# Shaping a minibinder against a bacterial ferredoxin

An isoleucine next to a cysteine in a surface loop marks the middle of this binding site on a bacterial ferredoxin. The binder is a helical miniprotein of 89 residues.

Target sequence: MARGQNEFTTDPKSKVKIKVINELCISAGTCIIKAPGTFDLDEAGIAYVKDGTWDDALDIIEAAKSCPTTAIIIEDMNGNQIWPAKKE

Starting binder sequence: SIVEAYLKFMELLRDGSAEEALKYLKDFAKKNDEMNEKFVKKMLKSFESEEVKNAFKTIKENEGDVEKNKEALRKLREVFRELRKFLLQ

Predicted structure:
Amino acid sequence: MARGQNEFTTDPKSKVKIKVINELCISAGTCIIKAPGTFDLDEAGIAYVKDGTWDDALDIIEAAKSCPTTAIIIEDMNGNQIWPAKKE
Amino acid sequence: SIVEAYLKFMELLRDGSAEEALKYLKDFAKKNDEMNEKFVKKMLKSFESEEVKNAFKTIKENEGDVEKNKEALRKLREVFRELRKFLLQ
């Protein structure tokens, strides 16, 4: 299972944690268009998080927002969910 | 560009409906004389299907519930698997 697939990942300089819910990913590729330094597709066409220097946190959040099935979850470093926004 | 239209289409699917996204894409293609573009034609054909429109509606109504959306997600993966062949990946 690739990095960030069905589990949160981060790096020392990151201000966000990223999780891809594999089962929700439909291979639309919008996350890669928006944050190409952070996301790629594995051989099955499922998004994963790349090694190395990620895009800025705002770009990562916009990439998650671009997903038509909301397969990408973004948390802050304290575990509070940034995206998807919680309904109240 | 077609890439920008694709991104806007997906945003409209997430926030609105397949109907809103289709209207946008049709208007974009007519305005930019791209109704004959192979990717545009494939997108329109795929998303004018009532089955595909309902799949996205179901996923939004169940908000991330994988089990409730299982069949809808399977259908959409097949659609996007075909679309990727046209999108430069």

All structures and binding outcomes here come from computation, and none from experiment.

That isoleucine, the target's I26, initially meets the binder's F56, L76, R77 and F80. The binder's first helix covers a neighboring target patch that includes A28, T30, I33 and P68. Every mutation is in the binder, and each mutant is built from and compared with the best design so far.

## Mutant 1

Q: What do V3Y and F80M do to the starting design?

A: They are expected to make little difference. In helix 1, tyrosine meets the target's I33 as valine does, and in helix 5, methionine keeps phenylalanine's contacts with target I26, S27 and A28. The starting design stays.

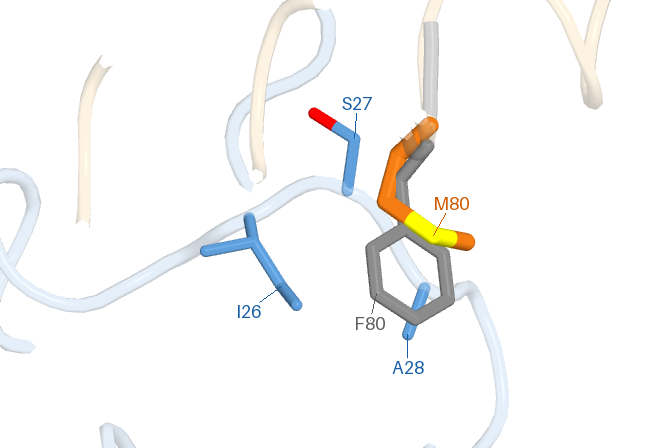
F80M beside target I26, S27 and A28, with the old side chain gray, the new one orange and target residues blue. Here and below, any dashes link polar atoms that lie close in one sampled model; the description keeps to bonds found in a majority of the models.

## Mutant 2

Q: How does F80Y fare alongside I59Q?

A: The pair is expected to hurt. Q59 in helix 4 makes fuller contact with target T69, but Y80 loses target S27, and binder F56 leaves target I26. Poorer coverage of that loop may be the cost.

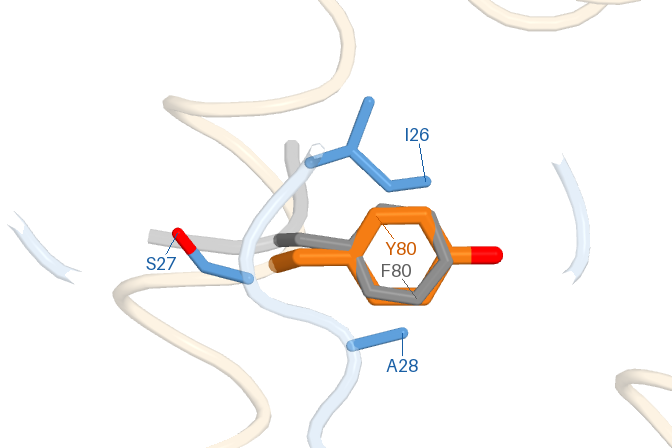
F80Y with target I26, S27 and A28.

## Mutant 3

Q: What if F80Y comes with R77L?

A: This is expected to hurt. In helix 5, R77 hydrogen-bonds to the target backbone at E23 and C25, which leucine's side chain cannot do. Y80 keeps the old contacts and binder R81 gains a bond to target A44, but binder F56 again leaves target I26. Either mutation could be responsible.

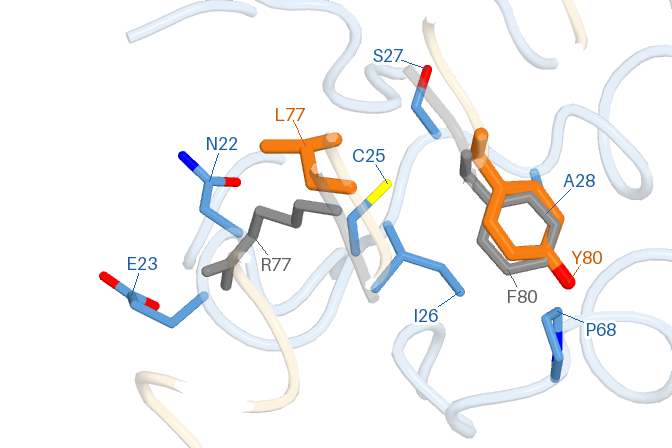
R77L and F80Y along the target from N22 to A28.

## Mutant 4

Q: What follows from Y6F with R84Q?

A: Predicted binding is about unchanged, and neither is kept. Lacking the hydroxyl, F6 in helix 1 loses the bond to target A28's backbone and retains only target I33. Q84 in helix 5 gains bonds to the target backbone at S27 and A28, which may compensate.

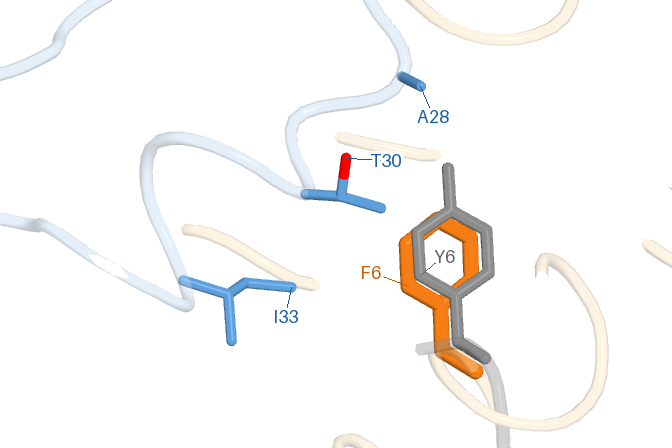
Y6F near target A28, T30 and I33.

## Mutant 5

Q: How do L7N, V66F, L73F and L87S act together?

A: They are expected to hurt. L7 rests against target T30, I33 and K34, which polar asparagine only grazes. F66 loses target L24, F73 adds target I26 and T69, and position 87 stays off the interface. Lost hydrophobic contact at position 7 is one plausible cause.

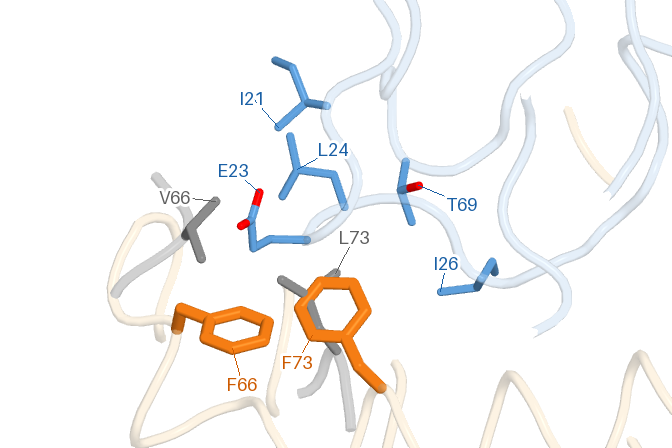
L73F and V66F with target E23, L24, I26 and T69.

## Mutant 6

Q: What is the effect of F56W with V66A?

A: The pair is expected to help, and becomes the best design so far. In helix 4, position 56 trades target I26 for P68 and T69, while the smaller A66, in a binder loop, still touches target E23 and L24. A broad indole may suit the proline ring, though neither mutation is tested alone.

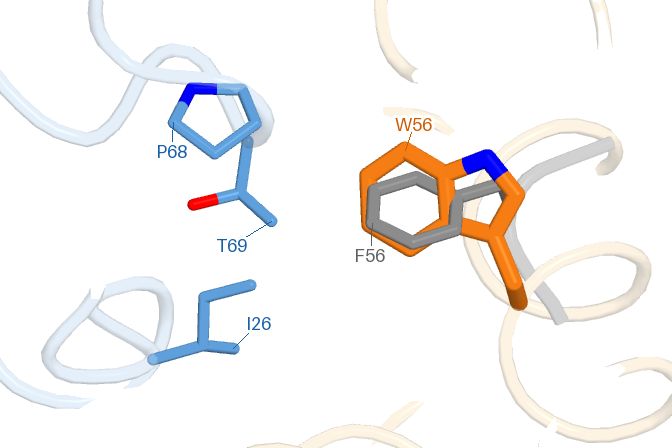
F56W with target I26, P68 and T69.

## Mutant 7

Q: Where do Y6V, G64K, R77E and F80H lead?

A: The set is expected to hurt. V6 has no lasting target contact, E77 loses arginine's bonds to the target backbone, and H80 gives up target S27. K64 only brushes the surface. Neither valine nor charged glutamate can donate a side-chain hydrogen bond, which probably contributes.

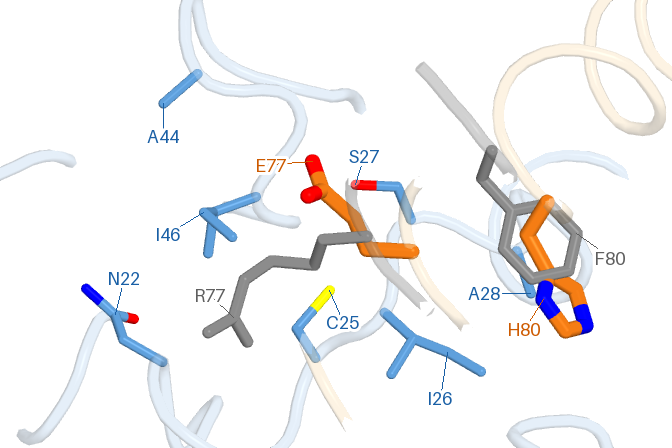
R77E and F80H near target C25, I26, S27 and A28.

## Mutant 8

Q: What happens when K53R accompanies F80M?

A: This is expected to help, and both are carried forward. The contacts do not explain why: position 53 in helix 4 has no stable target partner, and M80 covers target I26, S27 and A28 as phenylalanine does. F80M also appears in the neutral mutant 1, so it cannot simply take the credit.

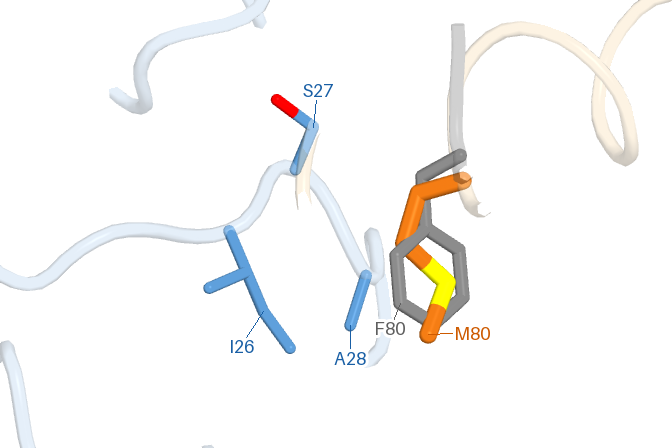
F80M against target I26, S27 and A28.

## Mutant 9

Q: How does the design respond to Y6A, L7M, I59V and G64D?

A: These are expected to hurt badly. Alanine loses all of tyrosine's contacts with target A28, T30 and I33, including the backbone bond. M7 adds target K34, V59 remains marginal and D64 loses a faint touch on target L24. The missing ring is the likeliest cause, though it is not isolated.

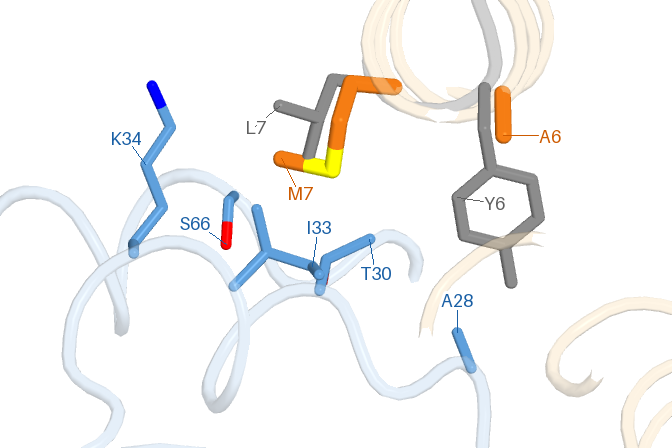
L7M and Y6A with target A28, T30, I33 and K34.

## Mutant 10

Q: What comes of pairing L73F with R84Q?

A: The combination is expected to hurt. F73 in helix 5 extends to target I26 and T69, but binder A66 loses target L24. Q84 keeps the backbone bond that R84 now makes to target S27, yet loses target L41. The bulkier ring may disturb its neighbors.

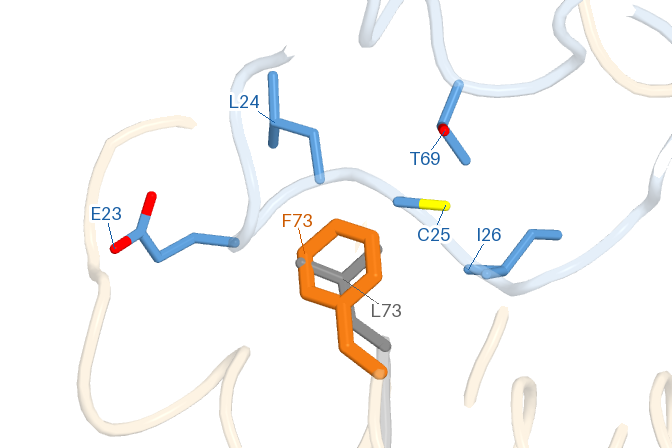
L73F among target L24, I26 and T69.

## Mutant 11

Q: What about M10F and I59L?

A: They are expected to hurt. F10 in helix 1 adds target A28 to T30 and P68, and L59 settles against target T69, while binder R84 loses target L41. These contacts offer no clear explanation.

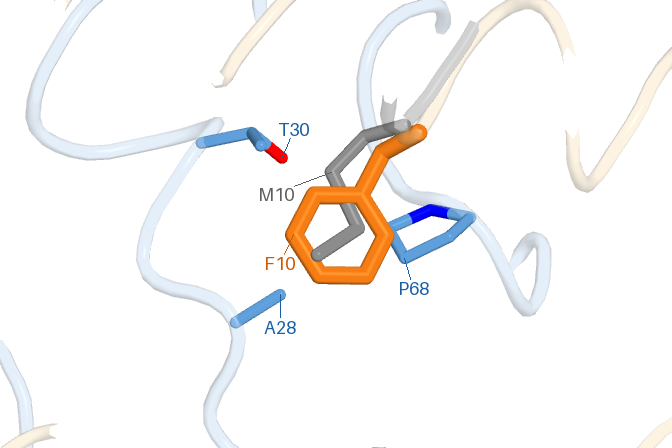
M10F with target A28, T30 and P68.

## Mutant 12

Q: How do A66Y and L73A perform?

A: Together they are expected to hurt. Both positions still touch target L24, but Y66 exchanges target E23 for I21. Binder R77 loses its bond to target E23, and binder M80 and R84 lose target A28 and L41 respectively, suggesting that helix 5 sits differently.

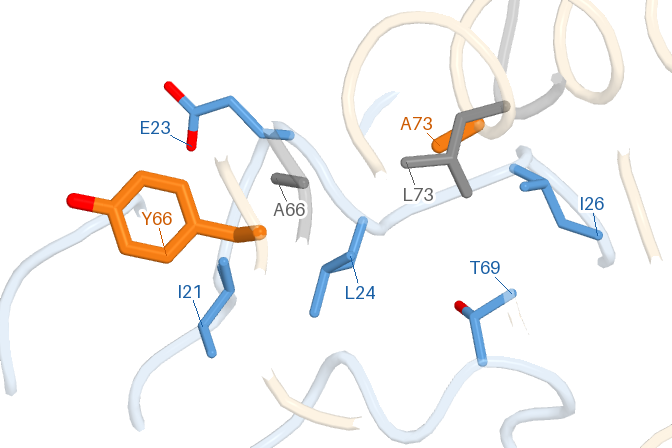
L73A and A66Y near target I21, E23 and L24.

## Mutant 13

Q: What do Y6I and R14K bring?

A: These mutations are expected to hurt. K14 in helix 1 preserves arginine's backbone bond to target K65 and contact with P68, and adds a bond to C67. I6 loses tyrosine's hold on the target, so position 6 seems the likelier source of the cost.

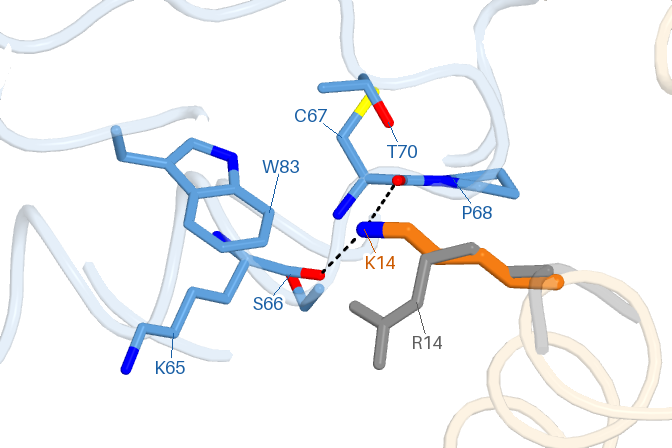
R14K beside target K65, C67 and P68.

## Mutant 14

Q: What results from Y6F with L7M?

A: The effect is expected to be neutral, so the best design so far stands. F6 keeps only target I33, and M7 adds target K34. Taken with mutant 4, this suggests that the ring at position 6 matters more than its hydroxyl.

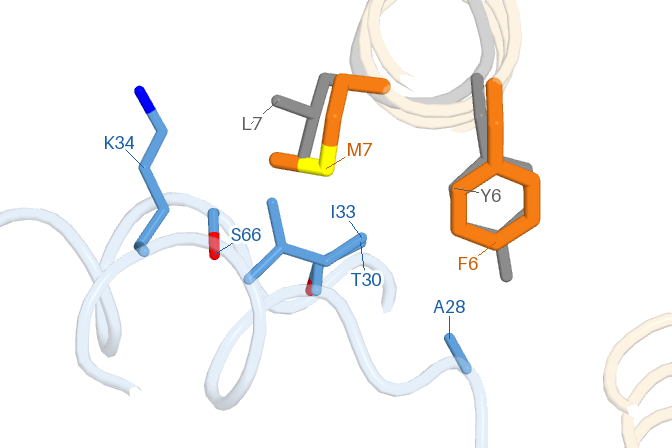
L7M and Y6F with target A28, T30, I33 and K34.

## Mutant 15

Q: How does R14Y fare with L76M?

A: The pair is expected to hurt. Y14 stays against target P68 but exchanges the backbone bond to K65 for a bond to T70. M76 in helix 5 keeps target I26. A flexible, positively charged donor at position 14 may suit this target loop better than a phenol does.

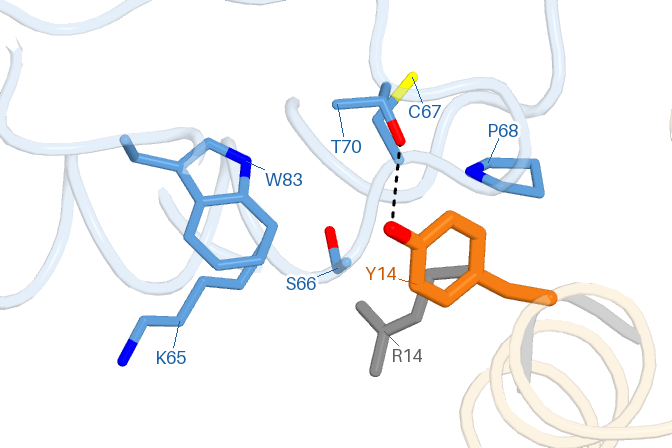
R14Y near target K65, P68 and T70.

## Mutant 16

Q: What do Y6F, K60Q, L73Y and M80F add up to?

A: The mutant is expected to hurt predicted binding. F6 loses the bond to target A28, Q60 stays clear of the target and F80 keeps methionine's contacts. Y73 adds target I26 while binder A66 loses target L24, echoing mutant 10 and hinting at crowding by the ring.

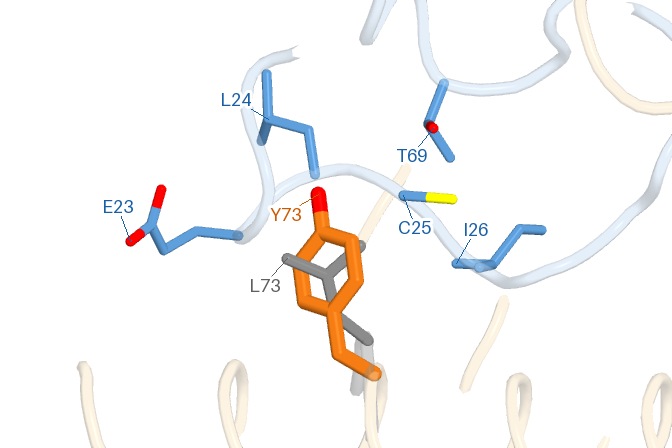
L73Y with target L24, I26 and T69.

## Mutant 17

Q: What happens with E4D, K26R, K75L and L76H?

A: They are expected to help, and all four join the best design so far. Only H76 has steady target contact, lying against I26 as leucine does, and binder L73 now reaches that isoleucine too. A snugger fit there is possible, but binder positions 4, 26 and 75 could contribute indirectly.

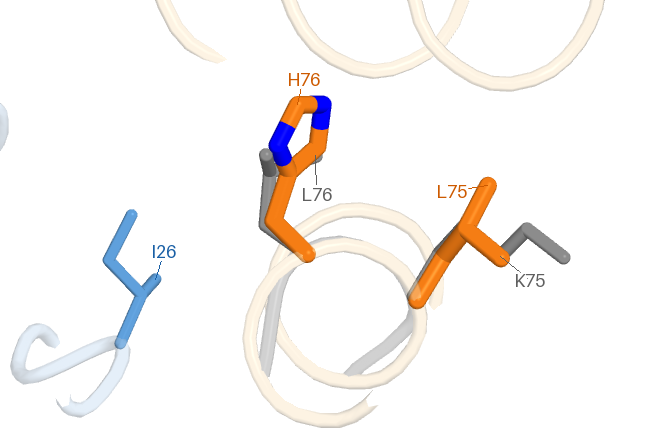
L76H and K75L with target I26.

## Mutant 18

Q: How do L7I and R14Y affect the design?

A: They are expected to hurt severely. I7 trades target I33 for K34, and Y14 loses the backbone bond to target K65. Binder W56 leaves target P68 and T69, which Y14 now touches, and binder L73 leaves target L24. Tyrosine may be displacing tryptophan as the binder shifts.

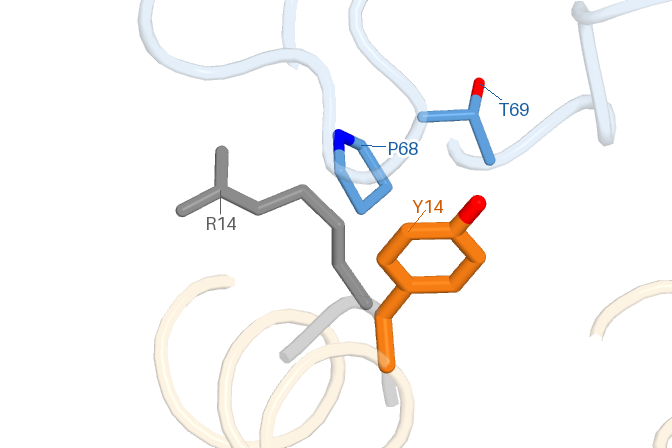
R14Y near target P68 and T69, with the old binder superimposed on the new pose.

## Mutant 19

Q: What is the outcome of M10V, R53K, H76M and M80H?

A: This group is expected to hurt. The shorter V10 loses target A28, while positions 76 and 80 keep their partners and position 53 still has none. Reduced reach at 10 or added polarity at 80 could be responsible.

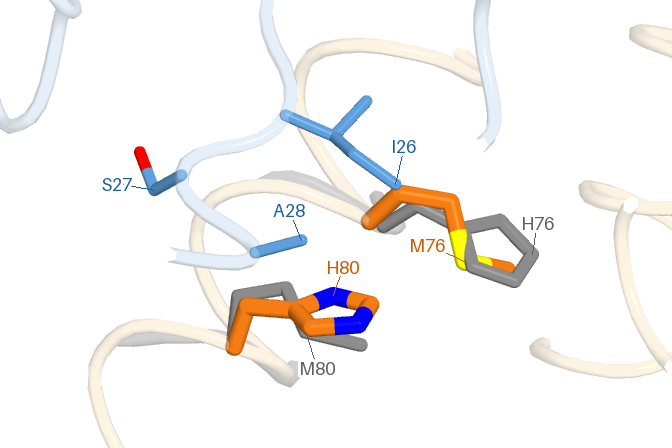
M80H and H76M beside target I26, S27 and A28.

## What this target wants

The best design overall is mutant 17, with predicted binding far better than the start. It carries E4D, K26R, K53R, F56W, V66A, K75L, L76H and F80M.

Final binder sequence: SIVDAYLKFMELLRDGSAEEALKYLRDFAKKNDEMNEKFVKKMLKSFESEEVRNAWKTIKENEGDAEKNKEALRLHREVMRELRKFLLQ

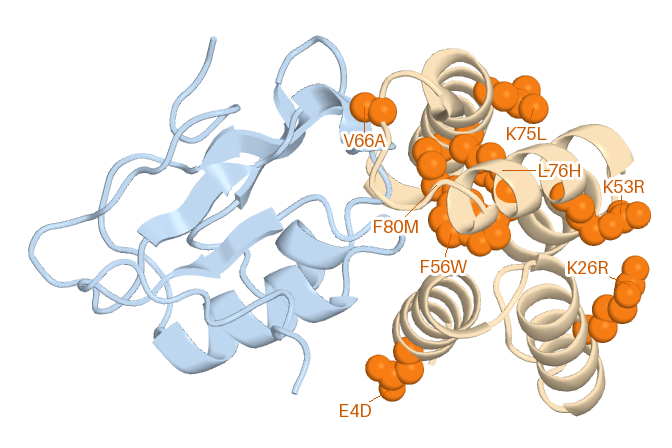
The final complex, with the target pale blue, the binder pale orange and side chains that differ from the start as orange spheres.

The predictions favor enclosing the target's I26 with binder L73, H76, R77 and M80, with a small A66 beside target L24 and a broad W56 against target P68 and T69. On helix 1, they favor an aromatic ring at position 6, with hydrophobic L7 and M10 around target T30. They also favor long hydrogen-bond donors that reach the target's backbone: binder R14 to target K65, R77 to C25 and R84 to S27.

Designs fare worse in the predictions when they lose the ring at binder position 6, put tyrosine at 14, replace R77 with leucine or glutamate, make position 73 aromatic or tiny, swap M10 for phenylalanine or valine, or put a polar ring at 80. Each of these mutations comes with others, so the recurring patterns are the safest guide: keep the ring at 6 and the backbone bonds, and avoid extra bulk at 73.